Scientist: The target is a DUF3303 domain-containing protein from Pseudomonadota.

Target sequence: MLFMVKLTHDYSTCQAHHPEKFPLFRDTLAKVSDHGIKVHGSYSNRLEHTAFMILEADTFEQLDAAFDPILEMGNFEVTPVIER

Starting binder sequence: SDRPKELAEEFRRVFEESETLSEDMKKELEIQLEMVVYVGKKVAEGRGEKRLKRLYRQLQRAVRRAARDPAERARLLELLAELYQAFIEEAAA

Predicted structure:
């Protein structure tokens, strides 16, 4: 199954309240492939604090487990997609 | 409570029996329903209400775009709203 993942980090909130959490965010994103997930593409817009990924996984549960350390730190949007 | 399970099963039955939804649309609805149910169970345990609301709104939009039959669309939207409320009510209990 293919998923588009949009992760928006609430920079003003996270930096003001939890500046120590950026390494966890960075490390979680870097380790997505360790969860049996194939990364087709990974992109960012640093000015909007947004990451975009095209991920292939067998289940949504694999994605949820991979992002579990950061699920509550920002907006985690998952959309199932198909390749055209 | 079995209420969310029963609502999810009825929602699935309605779109699976649809004569106007394509097989690709049915597959996408199934995946999104499974996502709602998975996160909804976590919300009933006190986690992820914001995530559930986003997934609920996403599936709501998918139903509005995909279900062309007005009666079928209305039924799917009704069941989805009841499913969302059932998870929210379990979290508050």
């Amino acid at each position: 199954m293919l998923f588009m993942v949009k992760l928006t980090h609430d920079y003003s909130t996270c930096q003001a309240h939890h500046p120590e959490k950026f390494p966890l965010f960075r490390d979680t994103l870097a380790k997505v492939s360790d969860h049996g997930i194939k990364v087709h593409g990974s992109y960012s817009n640093r000015l909007e604090h947004t990451a975009f990924m095209i991920l292939e996984a067998d289940t949504f549960e694999q994605l949820d487990a991979a992002f579990d350390p950061i699920l509550e730190m920002g907006n985690f949007e998952v959309t199932p997609v198909i390749e055209r | 409570s079995d209420r969310p399970k029963e609502l999810a099963e009825e929602f699935r039955r309605v779109f699976e029996e649809s004569e106007t939804l394509s097989e690709d649309m049915k597959k996408e609805l199934e995946i999104q329903l499974e996502m709602v149910v998975y996160v909804g169970k976590k919300v009933a345990e006190g986690r992820g209400e914001k995530r559930l609301k986003r997934l609920y709104r996403q599936l709501q939009r998918a139903v509005r775009r995909a279900a062309r039959d007005p009666a079928e669309r209305a039924r799917l939207l009704e069941l989805l709203a009841e499913l969302y409320q059932a998870f929210i009510e379990e979290a508050a209990a």

Colleague: The structures and binding effects here, however plausible, are all computed rather than measured.

Scientist: The first substitution is p.Glu78Asp, in the binder's fourth helix, where Glu78 has no lasting contact with the target. True or false: it changes binding very little.

Colleague: True, as predicted. Asp78 makes no lasting contact either, so shortening this side chain probably goes unnoticed. The starting design remains our baseline, the best so far.

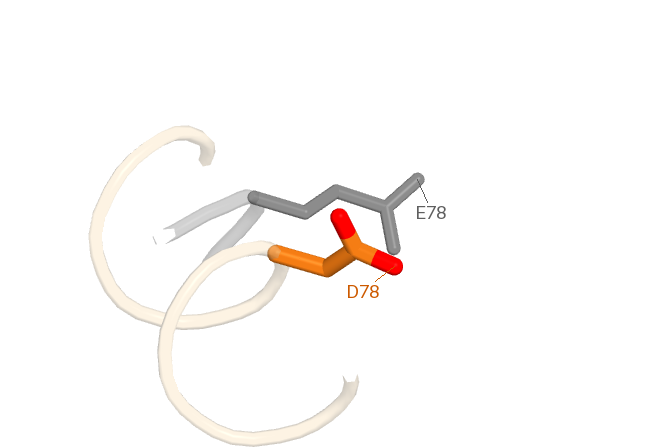
The binder's p.Glu78Asp, with the old side chain gray and the new one orange; target residues, blue in these close-ups, are too distant to appear. These views use one predicted model apiece and draw its polar contacts as dashes; the text follows the consensus of the predictions, so the two can differ.

Scientist: Next come p.Met35Gln, p.Tyr38Phe and p.Arg54Leu. In the second helix, Met35 packs against the target's Phe60, Val78 and Pro80, and Tyr38 against its Phe60, Glu61 and Asp64. Arg54, in the third, hydrogen-bonds to the target's Asn75. Positive, negative or null for affinity?

Colleague: Strongly negative, by prediction, with no reliable binding pose. A polar glutamine may suit that oily patch poorly, and leucine's side chain cannot hydrogen-bond, but their effects can't be separated.

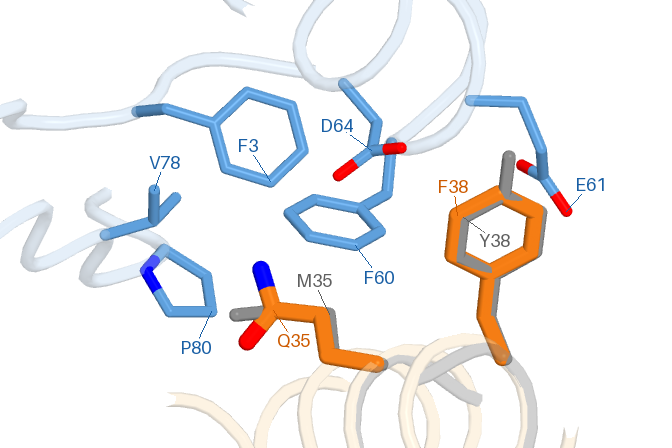
Substitutions p.Met35Gln and p.Tyr38Phe overlaid on the baseline's pose, with the target's Phe60, Glu61, Asp64, Val78 and Pro80.

Scientist: Take p.Val39Thr, p.Lys42Leu and p.Leu55Met. Val39 rests on the target's Phe60, Lys42 has no steady partner, and Leu55 grazes the target's Val78. Do they undermine what the baseline does well?

Colleague: No, the variant is predicted to keep pace, so the baseline stands. Thr39 only brushes the target's Phe60, and Leu42 its Asp64. Met55 now packs on Phe60, while Met35 loses the target's Pro80. Gains and losses may cancel.

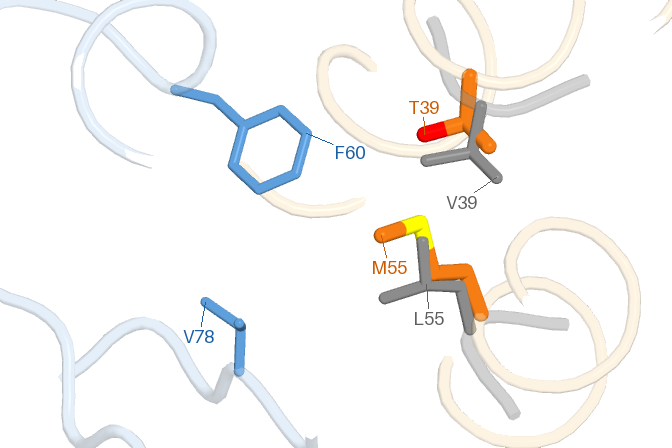
Substitutions p.Val39Thr and p.Leu55Met beside the target's Phe60 and Val78.

Scientist: Consider p.Ile31Phe, p.Arg47Lys and p.Gln58Arg. Ile31 sits against the target's Met1, Phe3 and Pro80. Arg47, in a loop, forms a salt bridge with its Asp68, and Gln58 hydrogen-bonds to its Thr79 and Val78 backbone. True or false: this variant would outperform the baseline.

Colleague: False, it is expected to underperform badly, and no convincing complex emerges. Phenylalanine may be too bulky at 31, though either of the other changes could have disrupted a polar contact.

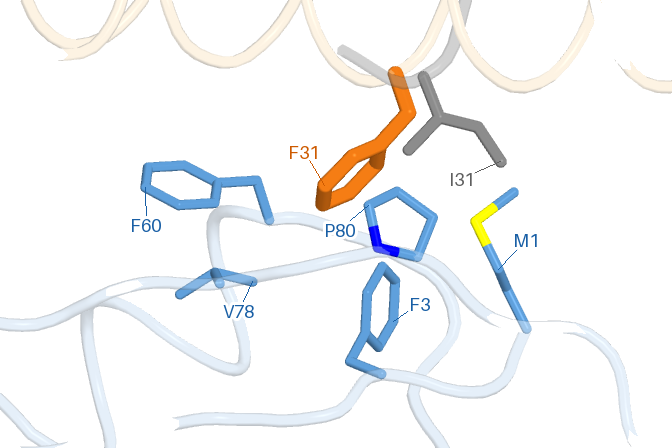
Substitution p.Ile31Phe among the target's Met1, Phe3, Phe60, Val78 and Pro80.

Scientist: Would p.Tyr38Leu, p.Arg47Phe and p.Arg51Ile help or hurt? Tyr38 lies over the target's Phe60, Glu61 and Asp64. Arg47 pairs with its Asp68, and Arg51 pairs with its Asp64 while leaning on its Leu71.

Colleague: Hurt, severely, in the prediction, which leaves the pose uncertain. Removing both positive charges from beside an acidic surface is a possible cause.

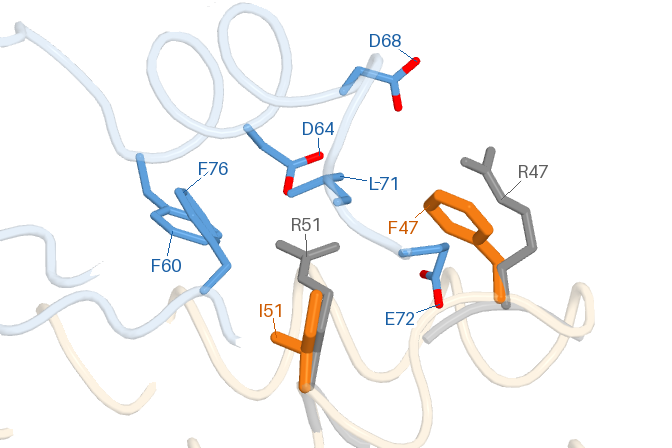
Substitutions p.Arg51Ile and p.Arg47Phe overlaid on the baseline's pose, near the target's Asp64, Asp68, Leu71 and Phe76.

Scientist: Could p.Lys42Glu, p.Arg51Val and p.Arg54Met boost affinity? Lys42 has no steady partner, Arg51 meets the target's Asp64 and Leu71, and Arg54 its Asn75.

Colleague: No, predicted binding drops sharply, without a trustworthy pose. The variant removes positive charges and adds a negative one near the target's acidic helix, which may make the surfaces less compatible.

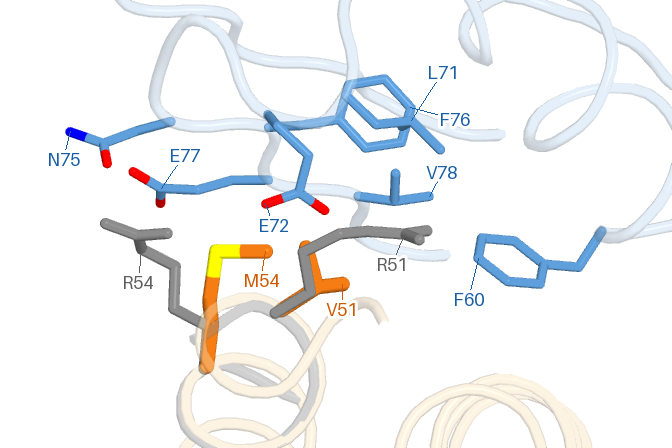
Substitutions p.Arg51Val and p.Arg54Met overlaid on the baseline's pose, near the target's Leu71, Asn75, Phe76 and Glu77.

Scientist: Now p.Tyr38Arg, p.Lys42His and p.Gly48Tyr. Tyr38 covers the target's Phe60, Glu61 and Asp64, Lys42 is unpaired, and Gly48, in the loop, just reaches the target's Glu72. True or false: binding changes very little.

Colleague: False, modelled binding deteriorates greatly, and the binder finds no clear placement. Arginine may cover the target's Phe60 poorly, or tyrosine may strain a loop that needs glycine's flexibility. The starting design is still the baseline.

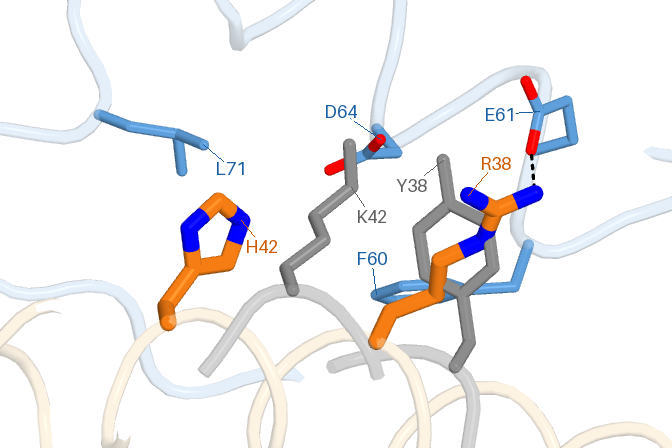
Substitutions p.Tyr38Arg and p.Lys42His near the target's Phe60, Glu61, Asp64 and Leu71.

Scientist: How would you rate p.Glu28Ile: positive, negative or null? Glu28, in the second helix, makes only glancing contact with the target's Ile82.

Colleague: Positive, with a large predicted gain, and this becomes the baseline. Ile28 packs against the target's Pro80, Val81 and Ile82. An oily side chain probably suits this nonpolar stretch better than a charged one, which prefers water. As the only substitution, it earns the credit.

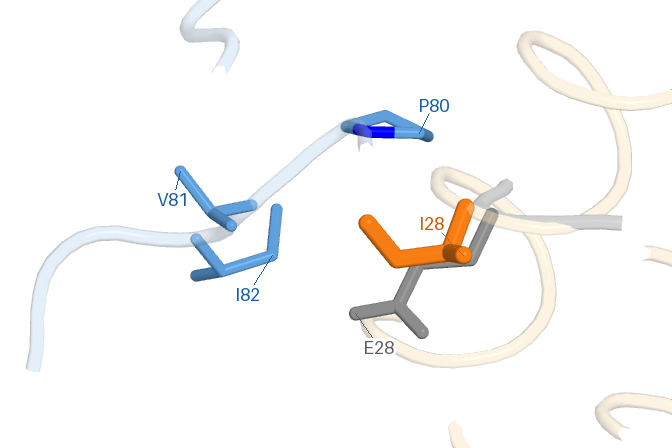
Substitution p.Glu28Ile beside the target's Pro80, Val81 and Ile82.

Scientist: Do p.Lys5Gly, p.Ile31Thr and p.Val39Ser undermine that baseline? Lys5, in the first helix, has no lasting target contact. Ile31 touches the target's Met1, Phe3 and Pro80, and Val39 its Phe60.

Colleague: No, predicted binding keeps pace, and they aren't carried forward. Thr31 keeps isoleucine's partners, perhaps because it branches similarly. Gly5 stays clear of the target, and Ser39 only skims its Phe60, but the binder's Arg51 and Leu55 now pack there, possibly compensating. Arg51 loses the target's Leu71, and Ile28 its Pro80 and Val81.

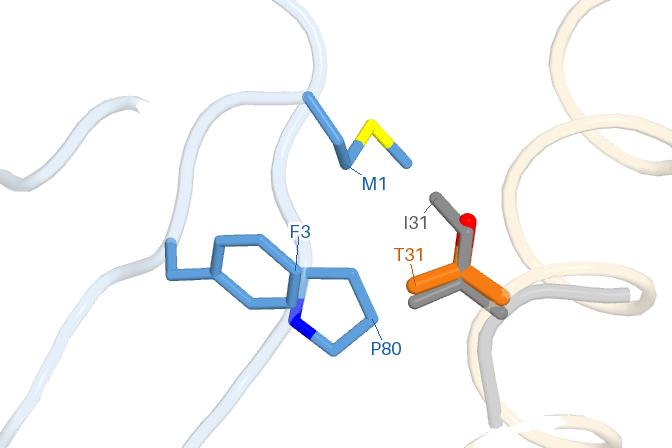
Substitution p.Ile31Thr with the target's Met1, Phe3 and Pro80.

Scientist: Take p.Tyr38Ala, p.Arg51Glu and p.Arg54Glu. Tyr38 retains its packing and in this baseline also hydrogen-bonds to the target's Asp64. Arg51 meets the target's Asp64 and Leu71, and Arg54 its Asn75. True or false: this variant would bind better.

Colleague: False, it is predicted to fall far short, with no dependable pose. The glutamates could be repelled by the target's acidic residues, and alanine may leave a gap over its Phe60.

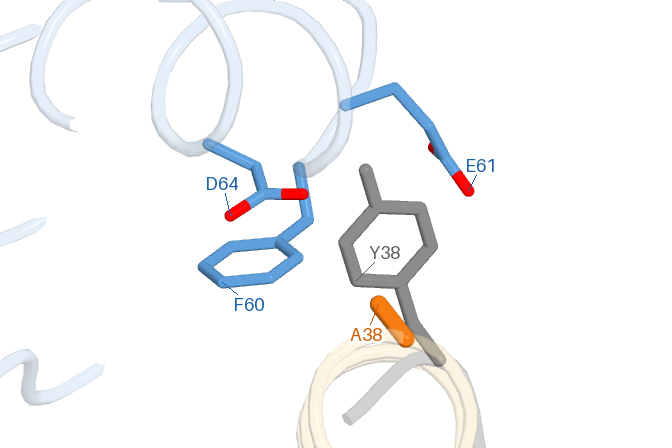
Substitution p.Tyr38Ala beside the target's Phe60, Glu61 and Asp64.

Scientist: Would p.Gln32Tyr, p.Tyr38Val and p.Tyr56His help or hurt? Gln32 rests on the target's Pro80, Tyr38 has the contacts just described, and Tyr56 has no steady ones.

Colleague: Help, according to the prediction, and all three enter the baseline. Tyr32 stays on the target's Pro80, and aromatic rings often pack well against proline. Val38 keeps tyrosine's packing partners without its hydrogen bond, while His56 remains uninvolved.

The binder's Glu34 now packs on the target's Phe60 and hydrogen-bonds to its backbone, and Lys42 gains a salt bridge to the target's Asp68, although Ile28 slips off Pro80 and Val81. Compact valine may let the helix settle differently, but no substitution can be credited alone. Evidently position 38 doesn't require tyrosine.

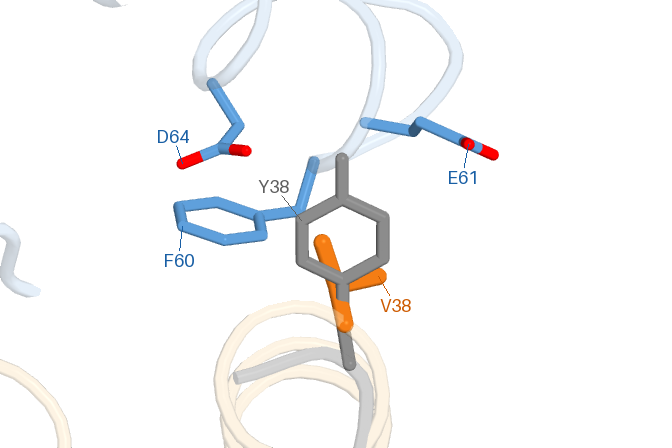
Substitution p.Tyr38Val beside the target's Phe60, Glu61 and Asp64.

Scientist: Could p.Ile28Glu, p.Ile31Asp and p.Glu34Asn boost affinity? Ile28 lies against the target's Ile82, Ile31 against its Met1, Phe3 and Pro80, and Glu34 holds its Phe60.

Colleague: No, they are expected to reduce it, so the baseline stays. Glu28 still reaches the target's Ile82, but Asp31 loses its Phe3, and Asn34 gives up the backbone hydrogen bond, only grazing the target's Met1, Phe60 and Glu61. Placing charges against nonpolar surface probably adds to the cost.

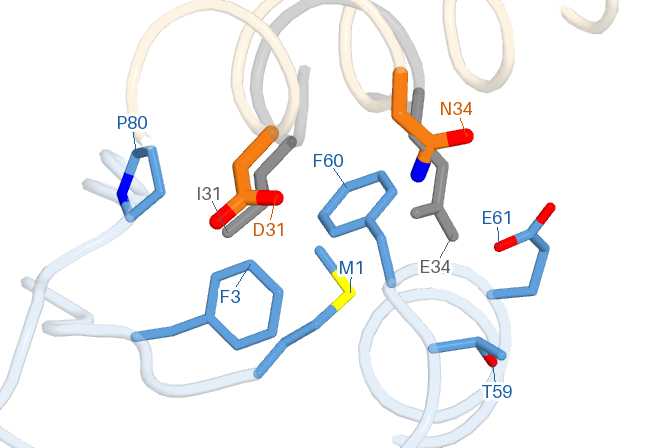
Substitutions p.Ile31Asp and p.Glu34Asn near the target's Met1, Phe3, Phe60, Glu61 and Pro80.

Scientist: What about p.Ala93Gln, at the binder's C-terminus, where alanine has no steady target contact? True or false: it changes binding very little.

Colleague: True, by prediction, and it isn't kept. Gln93 also stays off the target. The binder's Glu34 picks up the target's Met1, with no evident benefit.

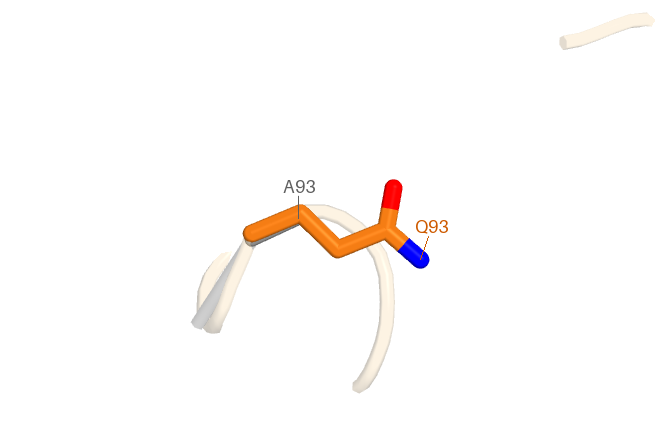
Substitution p.Ala93Gln, with no target residue near enough to show.

Scientist: Rate p.Ile31Met, p.Tyr32Lys and p.Lys42Arg for affinity. Ile31 touches the target's Met1, Phe3 and Pro80, Tyr32 its Pro80, and Lys42 forms salt bridges with its Asp64 and Asp68.

Colleague: Negative, the prediction says, so they are dropped. Lys32 keeps the target's Pro80, but Met31 loses its Phe3 and Arg42 its Asp68. The binder's Gln58 loses its hydrogen bonds, and Arg54 its packing on the target's Asn75. Asp24 gains a salt bridge to the target's Arg84, and Ile28 regains Pro80 and Val81, apparently without making up the difference.

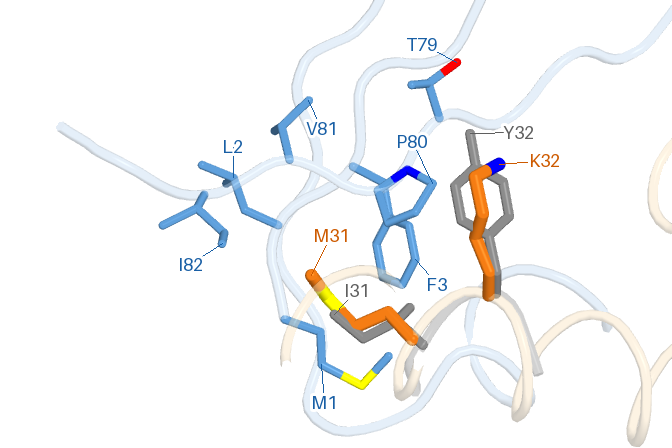
Substitutions p.Ile31Met and p.Tyr32Lys near the target's Met1, Phe3, Pro80, Val81 and Ile82.

Scientist: Does p.Glu30Leu undermine the baseline? Glu30 is in the second helix, without a lasting target contact.

Colleague: No, modelled binding stays level, and the baseline is unchanged. Leu30 doesn't engage the target either. An oily residue presumably helps only where it has a surface to meet.

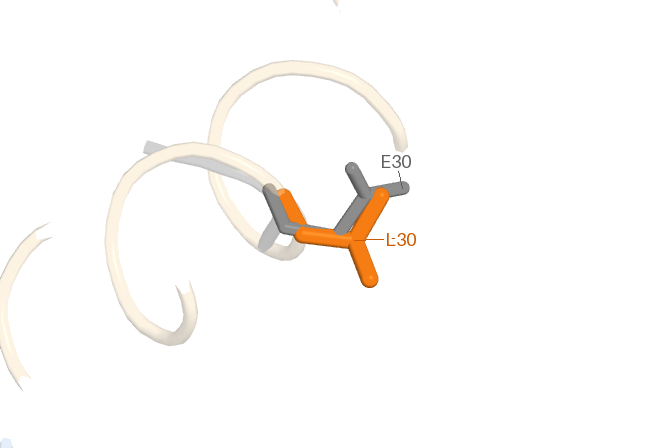
Substitution p.Glu30Leu, with no target residue within drawing distance.

Scientist: Consider p.Ile31Thr, p.Arg51Leu and p.Leu55Asn. Ile31 meets the target's Met1, Phe3 and Pro80, Arg51 its Asp64 and Leu71, and Leu55 has no steady partner. True or false: this variant would outperform the baseline.

Colleague: True, it is predicted to, and all three are kept. Thr31 preserves isoleucine's contacts, and Asn55 stays free. Leu51 gives up the salt bridge but packs on the target's Leu71 and Phe76. The binder's Glu34 reaches the target's Thr59, and Arg47 and Lys50 gain hydrogen bonds to the target's Asp68 backbone and Asn75, respectively. Arg54 no longer packs on Asn75, and Gln58 lets go of the target's Thr79.

Leucine's nonpolar fit may contribute, perhaps with Lys42 already attending to the target's Asp64. That is uncertain, since isoleucine and valine at 51 appeared in poorly predicted variants with different accompanying changes.

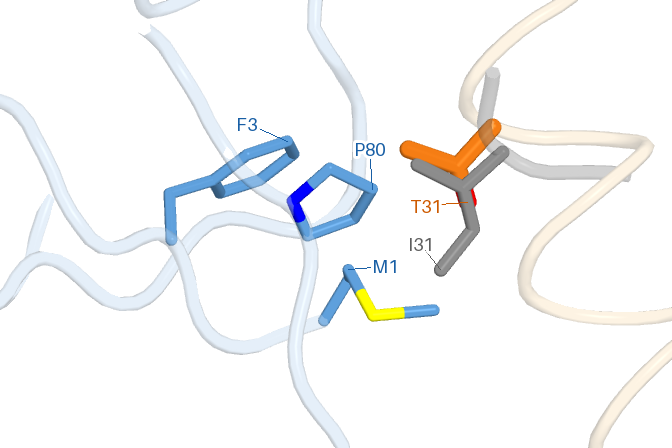
Substitution p.Ile31Thr against the target's Met1, Phe3 and Pro80.

Scientist: Which design comes out best overall?

Colleague: That last variant, with a confidently modelled interface and far better predicted binding than the start. It carries p.Glu28Ile, p.Ile31Thr, p.Gln32Tyr, p.Tyr38Val, p.Arg51Leu, p.Leu55Asn and p.Tyr56His.

Final binder sequence: SDRPKELAEEFRRVFEESETLSEDMKKILETYLEMVVVVGKKVAEGRGEKLLKRNHRQLQRAVRRAARDPAERARLLELLAELYQAFIEEAAA

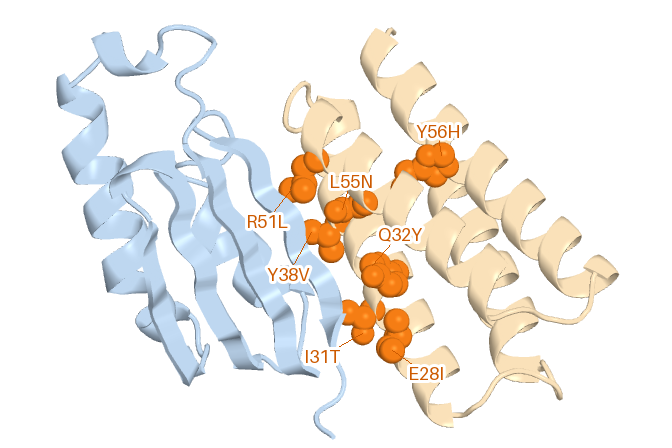
The final complex, target pale blue and binder pale orange, with side chains that differ from the start as orange spheres.

Scientist: So what does this target want from a binder?

Colleague: The predictions favor largely nonpolar packing from the second helix, most clearly isoleucine at 28 against the target's Ile82. Position 31 suits isoleucine or threonine, both of which reach the target's Phe3. Tyr32 covers the target's Pro80, and Met35, Val38 and Val39 gather around its Phe60, though 39 tolerates small polar residues. Glu34 binds that residue's backbone, despite lying near the target's like-charged Glu61.

Alongside, the favored design sets positive Lys42, Arg47 and Lys50 against the target's Asp64, Asp68, Glu72 and Asp10. Leu51 packs on the target's Leu71 and Phe76, while Arg54 and Gln58 hydrogen-bond to the backbone of its Phe76 and Val78.

The predictions argue against glutamate at 28, against bulky, long or charged residues at 31, and against acids at 42, 51 or 54. Every variant replacing Arg47 or Arg54 is also predicted to bind much worse. Apart from position 28, these warnings rest on combined substitutions, so individual blame remains uncertain.